# Reading a Computed Interface on an Ig-like Domain, One Mutation at a Time

The surface in question is a patch of β-strands with loops beside it. It mixes greasy and aromatic side chains with several positive charges, and some of its backbone is open to hydrogen bonds. It belongs to the FlgD/Vpr Ig-like domain-containing protein from a Poribacteria bacterium, and the binder that covers it is an 85-residue helical miniprotein.

Every effect reported here rests on how a structure prediction model scores the interface. The structures are computed too, and nothing has been measured.

Target sequence: MWDYRSVDEPSSVESRGKKLVTLGQIKRTQLFQNYPNPFNPETWIPYRLADASDVQITIYDARGTVVRQLDLGHQRAGAYQTRGRAAHWDGTNETGEKVSSGVYFYQLQADNVSLLRKMVILQ

Starting binder: DKEEIRILKFLLILLKNIFENDEDDDTVDIVKEQLSEFPSGESDEFIRELERYFKSDDKEKFKKIIKKLIEFVERQLEKMEEEEQ

Predicted structure:
């Protein structure tokens, strides 16, 4: 469990100032469970970047059709887990239409890293 | 055709995720559903192996099955792309 209140810049080796979240962020890029899940009609997709990366999130339905792409652009290494920093999906496709209730997948692509997780929309 | 190529590519994404990460009920269920659409007897064997070893104590056997399935889907994708020229 990360602690957003205690996110310090990982800039020093002081042992007391290091948080578990800070240590985890340095090691690897991660994709986390969206919140809320299930959701209606919107959700936030939290992730961490080990390195500065060009980031995109692709959303697929259960049949593998791309329903939405979120181009997040170039981002610094760090945590993108709070509502102000995480990716956001409003449950609509590329033409702004609400998608059907069901199982969807979101794929984080951060340069050469690809991670996939599942989400459920109830609408 | 284009629809089948898209499905095969998505199946590869799912399988590679299963191979590298924790086993997930819904992801494995989607894989089985897609395999049942294949007209091949090989797909039936893969479905039985997935059902037998999913969340079993033999994690290495499960990963071997996923690797074989990735190779199978890659062969099918190659055939489909050759037909499209």
């Amino acid at each position: 469990m990360w602690d957003y209140r205690s996110v310090d810049e990982p800039s020093s080796v002081e042992s007391r100032g290091k948080k578990l979240v800070t240590l985890g962020q340095i090691k690897r890029t991660q994709l986390f469970q969206n919140y809320p899940n299930p959701f209606n009609p919107e959700t936030w997709i939290p992730y961490r970047l080990a390195d500065a990366s060009d980031v995109q999130i692709t959303i697929y339905d259960a049949r593998g059709t791309v329903v939405r792409q979120l181009d997040l652009g170039h981002q610094r290494a760090g945590a993108y887990q709070t509502r102000g920093r995480a990716a956001h999906w409003d449950g609509t496709n590329e033409t702004g239409e609400k998608v059907s209730s069901g199982v969807y997948f979101y794929q984080l692509q951060a340069d050469n890293v690809s991670l996939l997780r599942k989400m459920v929309i109830l609408q | 055709d284009k629809e089948e190529i898209r499905i095969l590519k998505f199946l590869l994404i799912l399988l590679k995720n299963i191979f590298e990460n924790d086993e997930d009920d819904d992801t494995v269920d989607i894989v089985k559903e897609q395999l049942s659409e294949f007209p091949s007897g090989e797909s039936d064997e893969f479905i039985r192996e997935l059902e037998r070893y999913f969340k079993s104590d033999d994690k290495e056997k499960f990963k071997k099955i996923i690797k074989k399935l990735i190779e199978f889907v890659e062969r099918q994708l190659e055939k489909m792309e050759e037909e499209e020229q």

In the starting model, the binder's first helix does most of the work. F10 sits among the target's Y60, R63, G64 and F105. I13 and N17 pack against the target's L116, and L14 against its F105. R6 hydrogen-bonds to the backbone of R63 and G64 and to T65. Beyond that helix, the binder's D24 and D26 form salt bridges with the target's K118, and I30 on the second helix packs on A62 and F105. Each design below is compared with the parent, meaning the best design so far.

## 1. F10Y

F10Y, applied to this binder, is predicted to yield a much looser binder of the target. In the parent, F10 on the first helix packs on the target's Y60, R63, G64 and F105. With tyrosine there, the model no longer places the side chain with confidence, so there are no new contacts to read. Tyrosine is phenylalanine plus a hydroxyl, so the likely problem is a polar group added where a plain ring was packed. The parent stays as it was.

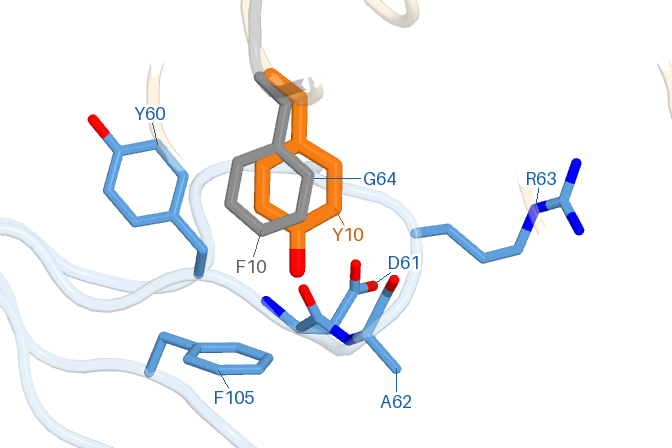
Close-up of F10Y, the variant laid onto the earlier design's pose, with the old side chain in gray, the new one in orange and target residues including Y60, R63, G64 and F105 in blue. Only one of the repeated predictions is pictured each time, with dashes for its possible hydrogen bonds; the text counts only contacts that most of the models share.

## 2. I13T

Relative to the parent, I13T seems to disfavor complex formation with the target, by the model's estimate. I13 is one helical turn after F10 and packs on the target's L116, one greasy side chain against another. Threonine is smaller and more polar, which probably makes it a weaker partner for a leucine. The model gives no dependable placement for T13, so that remains an inference from chemistry. The mutation is not kept.

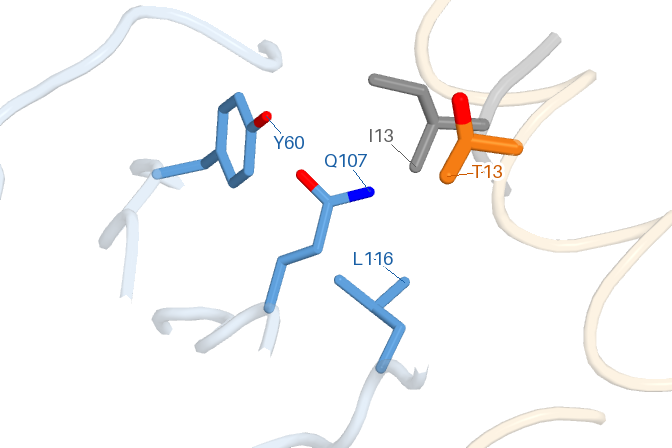
Close-up of I13T, with the target's Y60, Q107 and L116.

## 3. L11M + N17S + I30T

In the L11M + N17S + I30T variant, recognition of the target is predicted to be about equal to that of the parent. L11 has no lasting contact with the target, and neither does M11. S17 only grazes the target's L116, where N17 had packed on it. T30 keeps the packing on the target's F105 but loses A62.

Elsewhere, the binder's E3 gains a salt bridge with the target's R63, while D24 loses its own with K118. Gains and losses may offset each other, but three mutations made together can't be scored separately. The parent is unchanged.

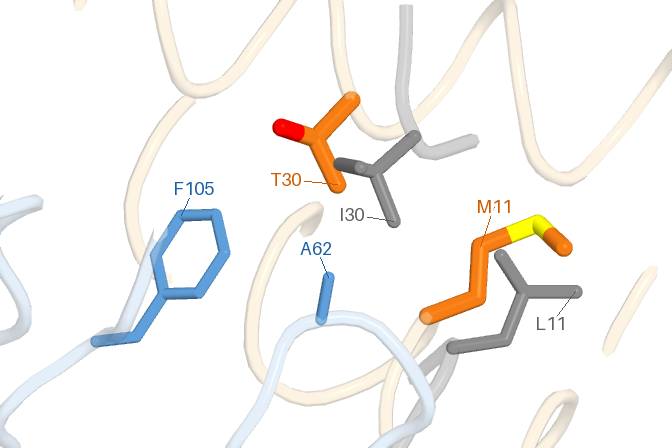
Close-up of I30T and L11M, with the target's A62 and F105.

## 4. L35M

L35M in the binder: likely on par with the parent, according to the model. Position 35 is on the second helix and doesn't steadily touch the target with either side chain. Leucine and methionine are both hydrophobic and similar in size, so a swap away from the contact surface would be expected to matter little. The binder's I13 does pick up packing on the target's Y60, with no clear benefit. The parent carries on without the mutation.

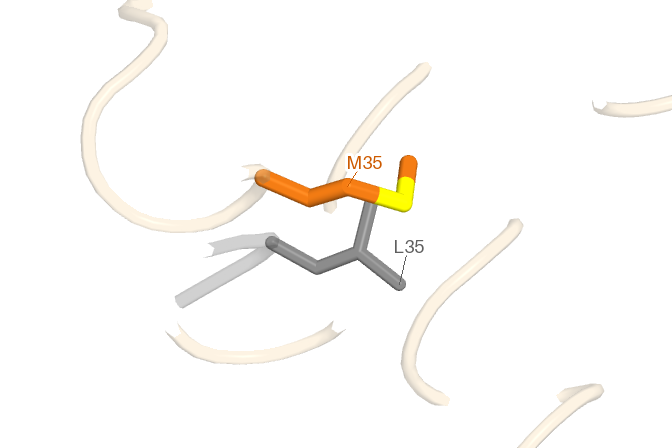
Close-up of L35M, where no target residue is close enough to be drawn.

## 5. F10M

The F10M variant binds the target much worse, probably, if the prediction holds. This returns to the phenylalanine packed among the target's Y60, R63, G64 and F105. Methionine is hydrophobic as well, but it is flexible and has no ring. As with tyrosine, the model can't settle on a placement. Greasiness alone appears not to be enough here, and the flat aromatic ring itself seems to matter. F10 stays.

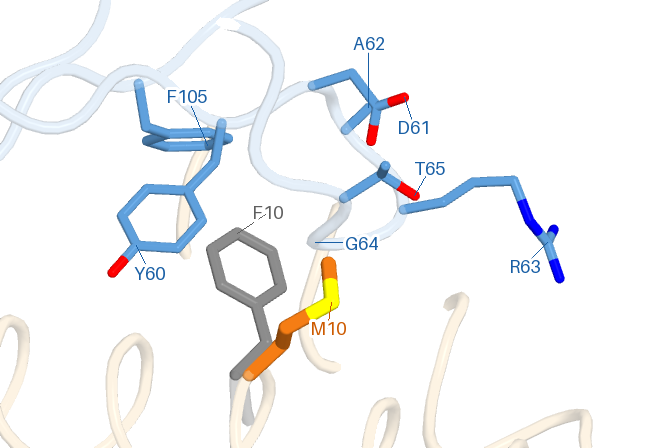
Close-up of F10M, the variant laid onto the earlier design's pose, with target residues including Y60, R63, G64 and F105.

## 6. F10Y + N17D + Q34E

Predicted interface score for F10Y + N17D + Q34E against the target: likely far worse than that of the parent. F10Y alone was already predicted to be very costly, so it could account for the drop without help. N17, which packs on the target's L116, becomes a negative aspartate. Q34, which lightly touches the target's A62 and R63, becomes a negative glutamate. None of the three new side chains is placed confidently, so this design says little about N17D or Q34E. All three are dropped.

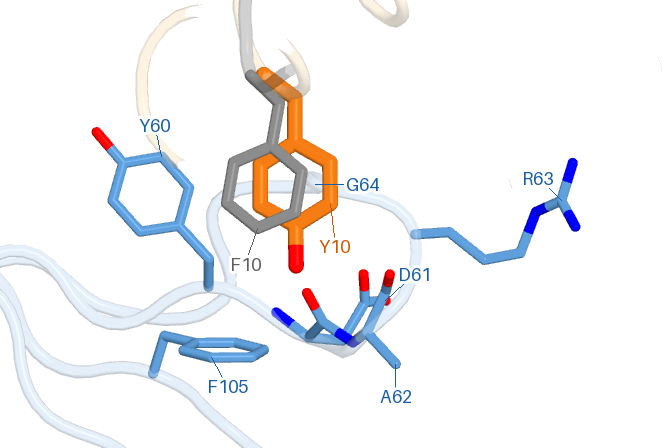
Close-up of F10Y, the variant laid onto the earlier design's pose, with target residues including Y60, R63, G64 and F105.

## 7. L14I

L14I, applied to this binder, is predicted to yield a binder of the target roughly equivalent to the parent. L14 packs on the target's F105. I14 gives that up and makes only slight contact with L116. Losing the packing without a visible penalty suggests that the leucine's grip on F105 contributes little, and that position 14 has some freedom. The parent keeps L14.

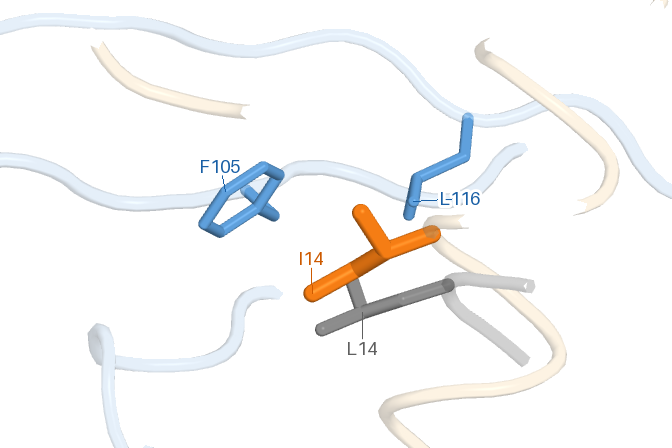
Close-up of L14I, with the target's F105 and L116.

## 8. L14H + I30S + V31A

Relative to the parent, L14H + I30S + V31A seems to favor complex formation with the target, in the model's view. H14 now packs on the target's L116 instead of F105. S30 still packs on F105 but no longer on A62. Position 31 has no steady target contact before or after.

Around them, the binder's I13 gains packing on the target's Q107 and R6 gains packing on G64. R6 also loses a hydrogen bond to the backbone of G64, and D24 loses its salt bridge with K118. Two greasy contact residues have become polar and the prediction still improves, but nothing here shows which mutation is responsible. All three are carried forward, and this design becomes the parent.

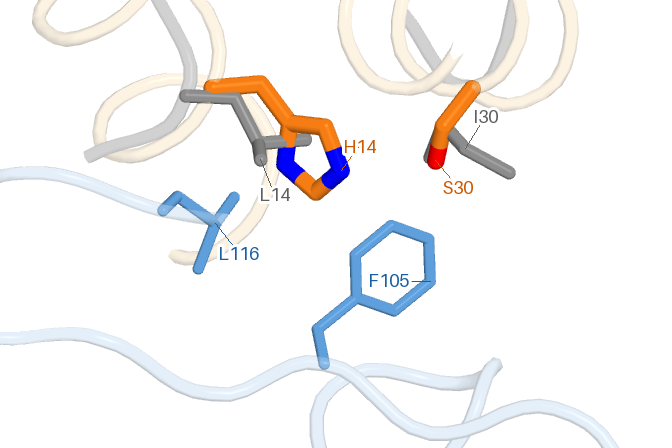
Close-up of I30S and L14H, the old binder laid onto the new pose, with the target's F105 and L116.

## 9. N17S

In the N17S variant, recognition of the target is predicted to be greatly improved over the parent. In the current parent, N17 packs on the target's L115 and L116 and hydrogen-bonds to the backbone of L116. S17 does exactly the same.

The difference shows up in its neighbors. The binder's E20 now packs on the target's L115, and T27 hydrogen-bonds to the backbone of L116. Serine is smaller than asparagine, which may let the surrounding residues settle better. The same mutation made no visible difference when it came with L11M and I30T in the starting binder, so its value may depend on context. S17 joins the parent.

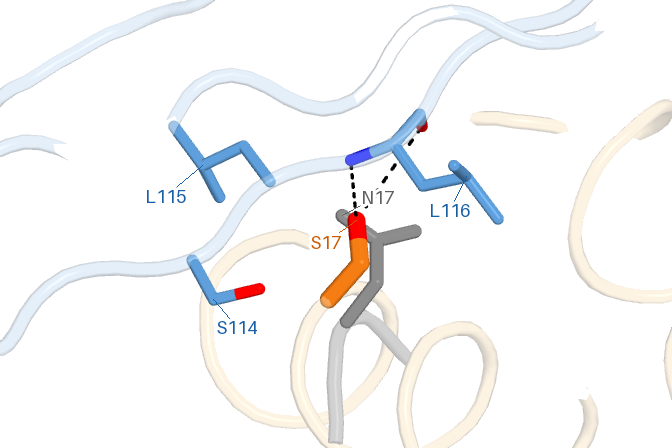
Close-up of N17S, with the target's S114, L115 and L116.

## 10. E20K

E20K in the binder: likely a poorer binder than the parent, the model suggests. E20 lies near the end of the first helix and packs on the target's L115, and K20 packs there too. What changes is the charge, from negative to positive. The target carries R117 and K118 just along the same stretch, so a positive side chain is probably unwelcome in this neighborhood. E20 remains.

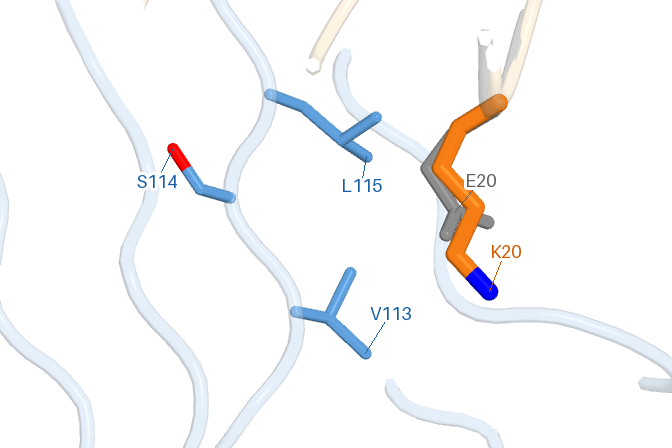
Close-up of E20K, with the target's V113, S114 and L115.

## 11. E20Q

The E20Q variant binds the target about equally, probably, as far as the model can tell. Glutamine is close to glutamate in size but has no charge. Q20 swaps the packing on the target's L115 for packing on V113 and hydrogen bonds to the backbone of N112 and S114. Read beside E20K, this suggests that position 20 doesn't strictly need a negative charge, but does poorly with a positive one. The parent keeps E20.

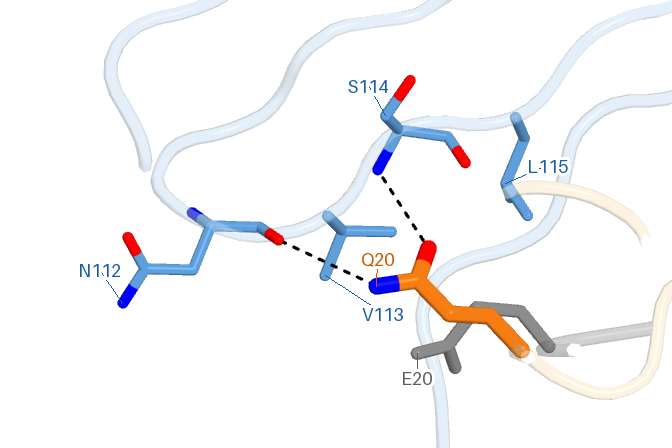
Close-up of E20Q, with the target's N112, V113, S114 and L115.

## 12. F10D

Predicted interface score for F10D against the target: likely far worse than that of the parent. The ring that packs on the target's Y60, R63, G64 and F105 is replaced by a short, negatively charged side chain. The target's R63 might seem a natural partner for it, but the model finds no confident placement. A charge probably can't make up for the lost aromatic packing. F10 stays.

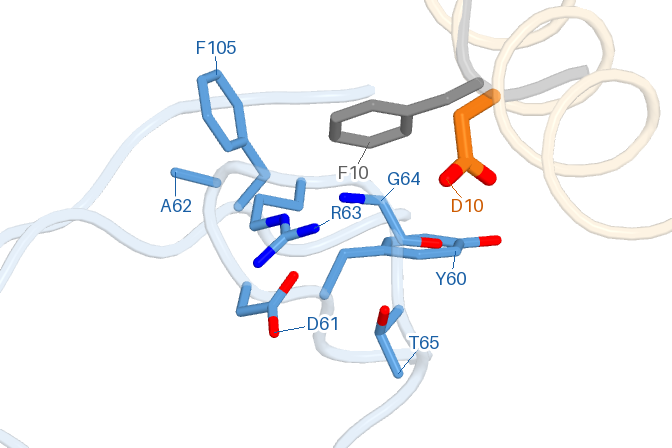
Close-up of F10D, the variant laid onto the earlier design's pose, with target residues including Y60, R63, G64 and F105.

## 13. D24E

D24E, applied to this binder, is predicted to yield a looser binder of the target. D24 sits in the loop between the two helices, where it lightly touches the target's L116 and R117. E24 keeps the negative charge and a light touch on R117, but loses L116. Glutamate is slightly longer, and the extra length may suit the loop less well. The contacts change too little to explain the result firmly. D24 is retained.

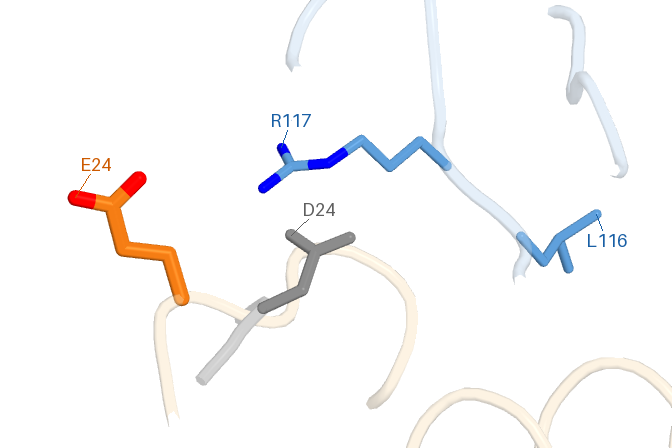
Close-up of D24E, with the target's L116 and R117.

## 14. F10S

Relative to the parent, F10S seems to strongly disfavor complex formation with the target, by prediction. Serine is small and polar, so it can't replace the broad packing of F10 on the target's Y60, R63, G64 and F105. Once more, the model gives no reliable placement for the new side chain. The lost bulk and ring are the likely cause. The mutation is discarded.

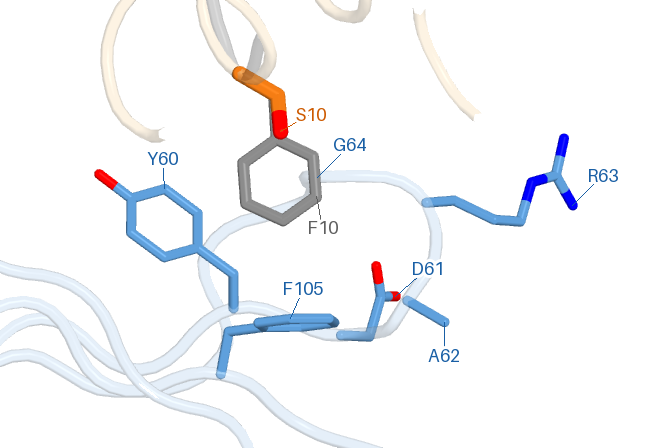
Close-up of F10S, the variant laid onto the earlier design's pose, with target residues including Y60, R63, G64 and F105.

## 15. S30M

In the S30M variant, recognition of the target is predicted to be much poorer than in the parent. S30 packs on the target's F105, while M30 has no steady contact, and the whole binder shifts in the model.

Some contacts appear: the binder's H14 packs on F105, N21 hydrogen-bonds to the backbone of L116, and D22 forms a salt bridge with R117. However, T27 loses its hydrogen bond to the backbone of L116. Methionine is much bulkier than serine and probably doesn't fit the current arrangement, although the starting binder did hold an isoleucine here. S30 stays.

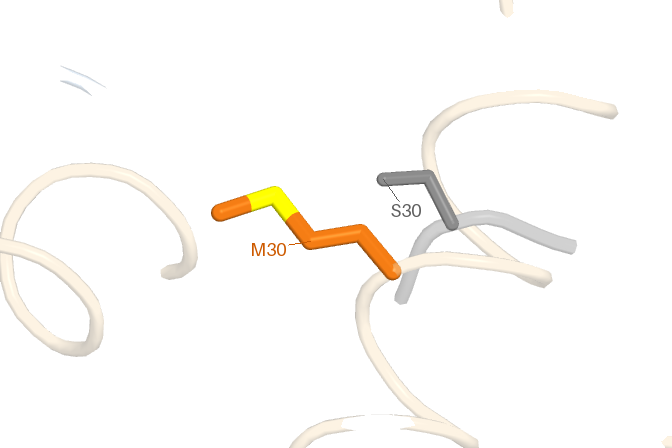
Close-up of S30M, the old binder laid onto the new pose, where no target residue is close enough to be drawn.

## 16. I13V + E20H + D24W

I13V + E20H + D24W in the binder: likely a much poorer binder than the parent, on the model's reading. V13 is slightly smaller than I13 and keeps the target's Q107 and L116 but loses Y60. H20 makes only faint contact where E20 had packed on L115. W24 trades a small negative side chain for a large aromatic one and has no steady contact at all. T27's hydrogen bond to the backbone of L116 also disappears. The losses are spread across all three positions, so the blame can't be divided. None is kept.

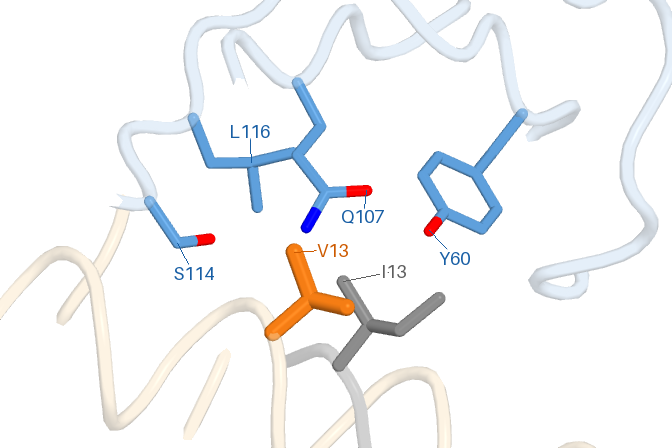
Close-up of I13V, with the target's Y60, Q107, S114 and L116.

## 17. E20D + D24T + D26E

The E20D + D24T + D26E variant binds the target much worse, probably, going by the model. D20 is shorter than E20 and only brushes the target's R28, S114 and L115. T24 gives up a negative charge and its light contact with the target. E26 still packs on the target's K118, but the salt bridge D26 made there is gone. T27 again loses its hydrogen bond to the backbone of L116. Weaker pairing with the target's positive charges may contribute, but the three effects can't be separated. The parent is unchanged.

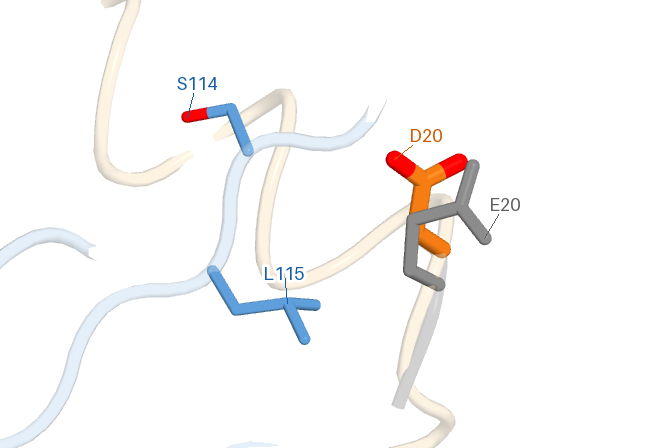
Close-up of E20D, with the target's S114 and L115.

## 18. Q34Y

Predicted interface score for Q34Y against the target: likely better than that of the parent. On the second helix, Q34 barely reaches the target's A62, whereas Y34 hydrogen-bonds to that residue's backbone. The binder's I7 also gains packing on R63 and H14 on F105, while F10 gives up R63 but keeps Y60, G64 and F105. Tyrosine is larger than glutamine and still has a polar group, which probably helps it make the new bond. A hydroxyl looked harmful at position 10, yet appears useful here. Y34 joins the parent.

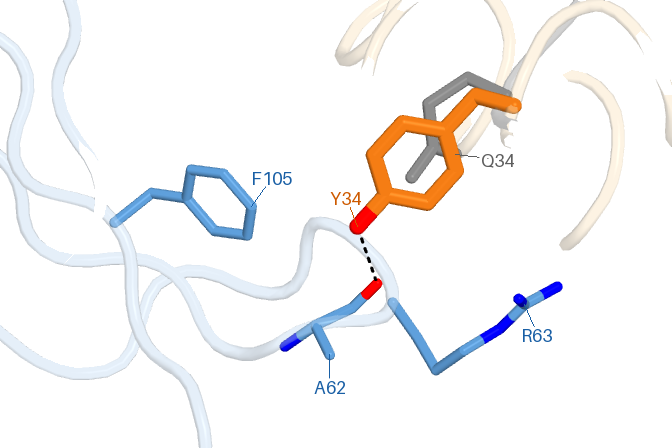
Close-up of Q34Y, with the target's A62, R63 and F105.

## 19. T27I

T27I, applied to this binder, is predicted to yield a much looser binder of the target. T27 sits early in the second helix and hydrogen-bonds to the backbone of the target's L116. I27 has no steady contact. Isoleucine is similar in size, but its side chain can't hydrogen-bond, so the lost bond is the likely reason. T27 stays.

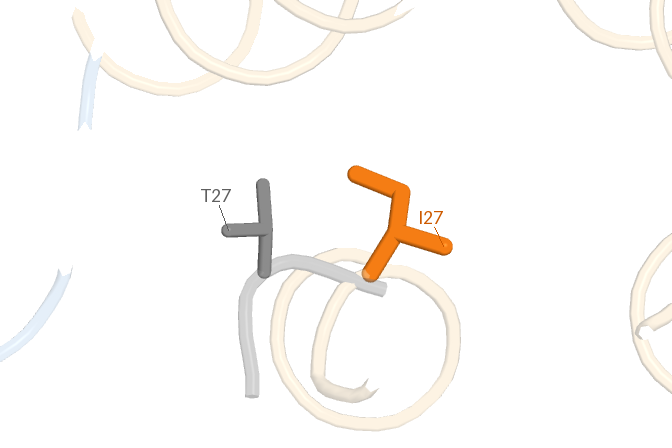
Close-up of T27I, the old binder laid onto the new pose, where no target residue is close enough to be drawn.

## The best design

The best design is the parent left by Q34Y. It differs from the starting binder by L14H, N17S, I30S, V31A and Q34Y, and is predicted to bind far better than the start.

Final binder: DKEEIRILKFLLIHLKSIFENDEDDDTVDSAKEYLSEFPSGESDEFIRELERYFKSDDKEKFKKIIKKLIEFVERQLEKMEEEEQ

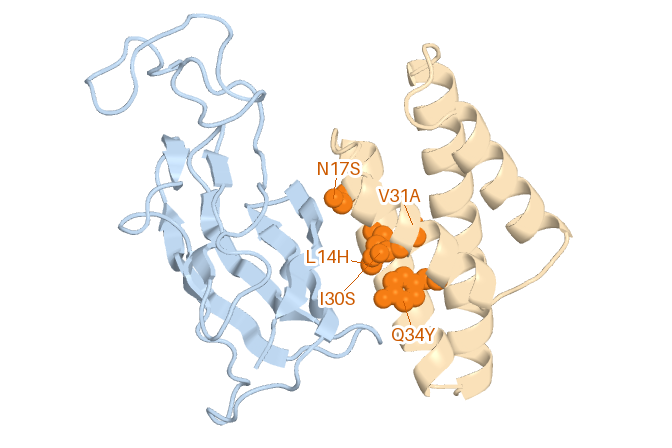
The whole final complex, with the target in pale blue, the binder in pale orange and the side chains that differ from the start as orange spheres.

## What this target wants from a binder

The predictions favor a phenylalanine at binder position 10 above all. It packs on the target's Y60, G64 and F105, and tyrosine, methionine, aspartate and serine were each predicted to be far worse. Nearby, position 13 favors isoleucine against the target's Y60, Q107 and L116. Threonine looked worse there, while valine was tried only alongside other mutations.

Along the target's L115 and L116, the model favors small polar side chains that reach the backbone. S17 and T27 both hydrogen-bond to L116. Replacing T27 with isoleucine was predicted to be very costly, and the designs that lost its bond all fared badly. Position 30 currently suits serine, and methionine there looks harmful. Position 14 is more forgiving: isoleucine was neutral, and histidine arrived as part of a favorable trio.

The target's R63, R117 and K118 call for negative charge. In the final model, the binder's E3 and E37 pair with R63, D24 with R117, and D26 with K118. At position 24, even glutamate looked worse than aspartate. At position 20, glutamate and glutamine look equivalent, while lysine is disfavored. The case for D26 is less certain, because it was changed only in company.

Finally, a tyrosine at position 34 is favored for its hydrogen bond to the backbone of A62. The predictions advise against disturbing the ring at position 10, putting a positive charge at position 20, or trading T27's hydrogen bond for grease.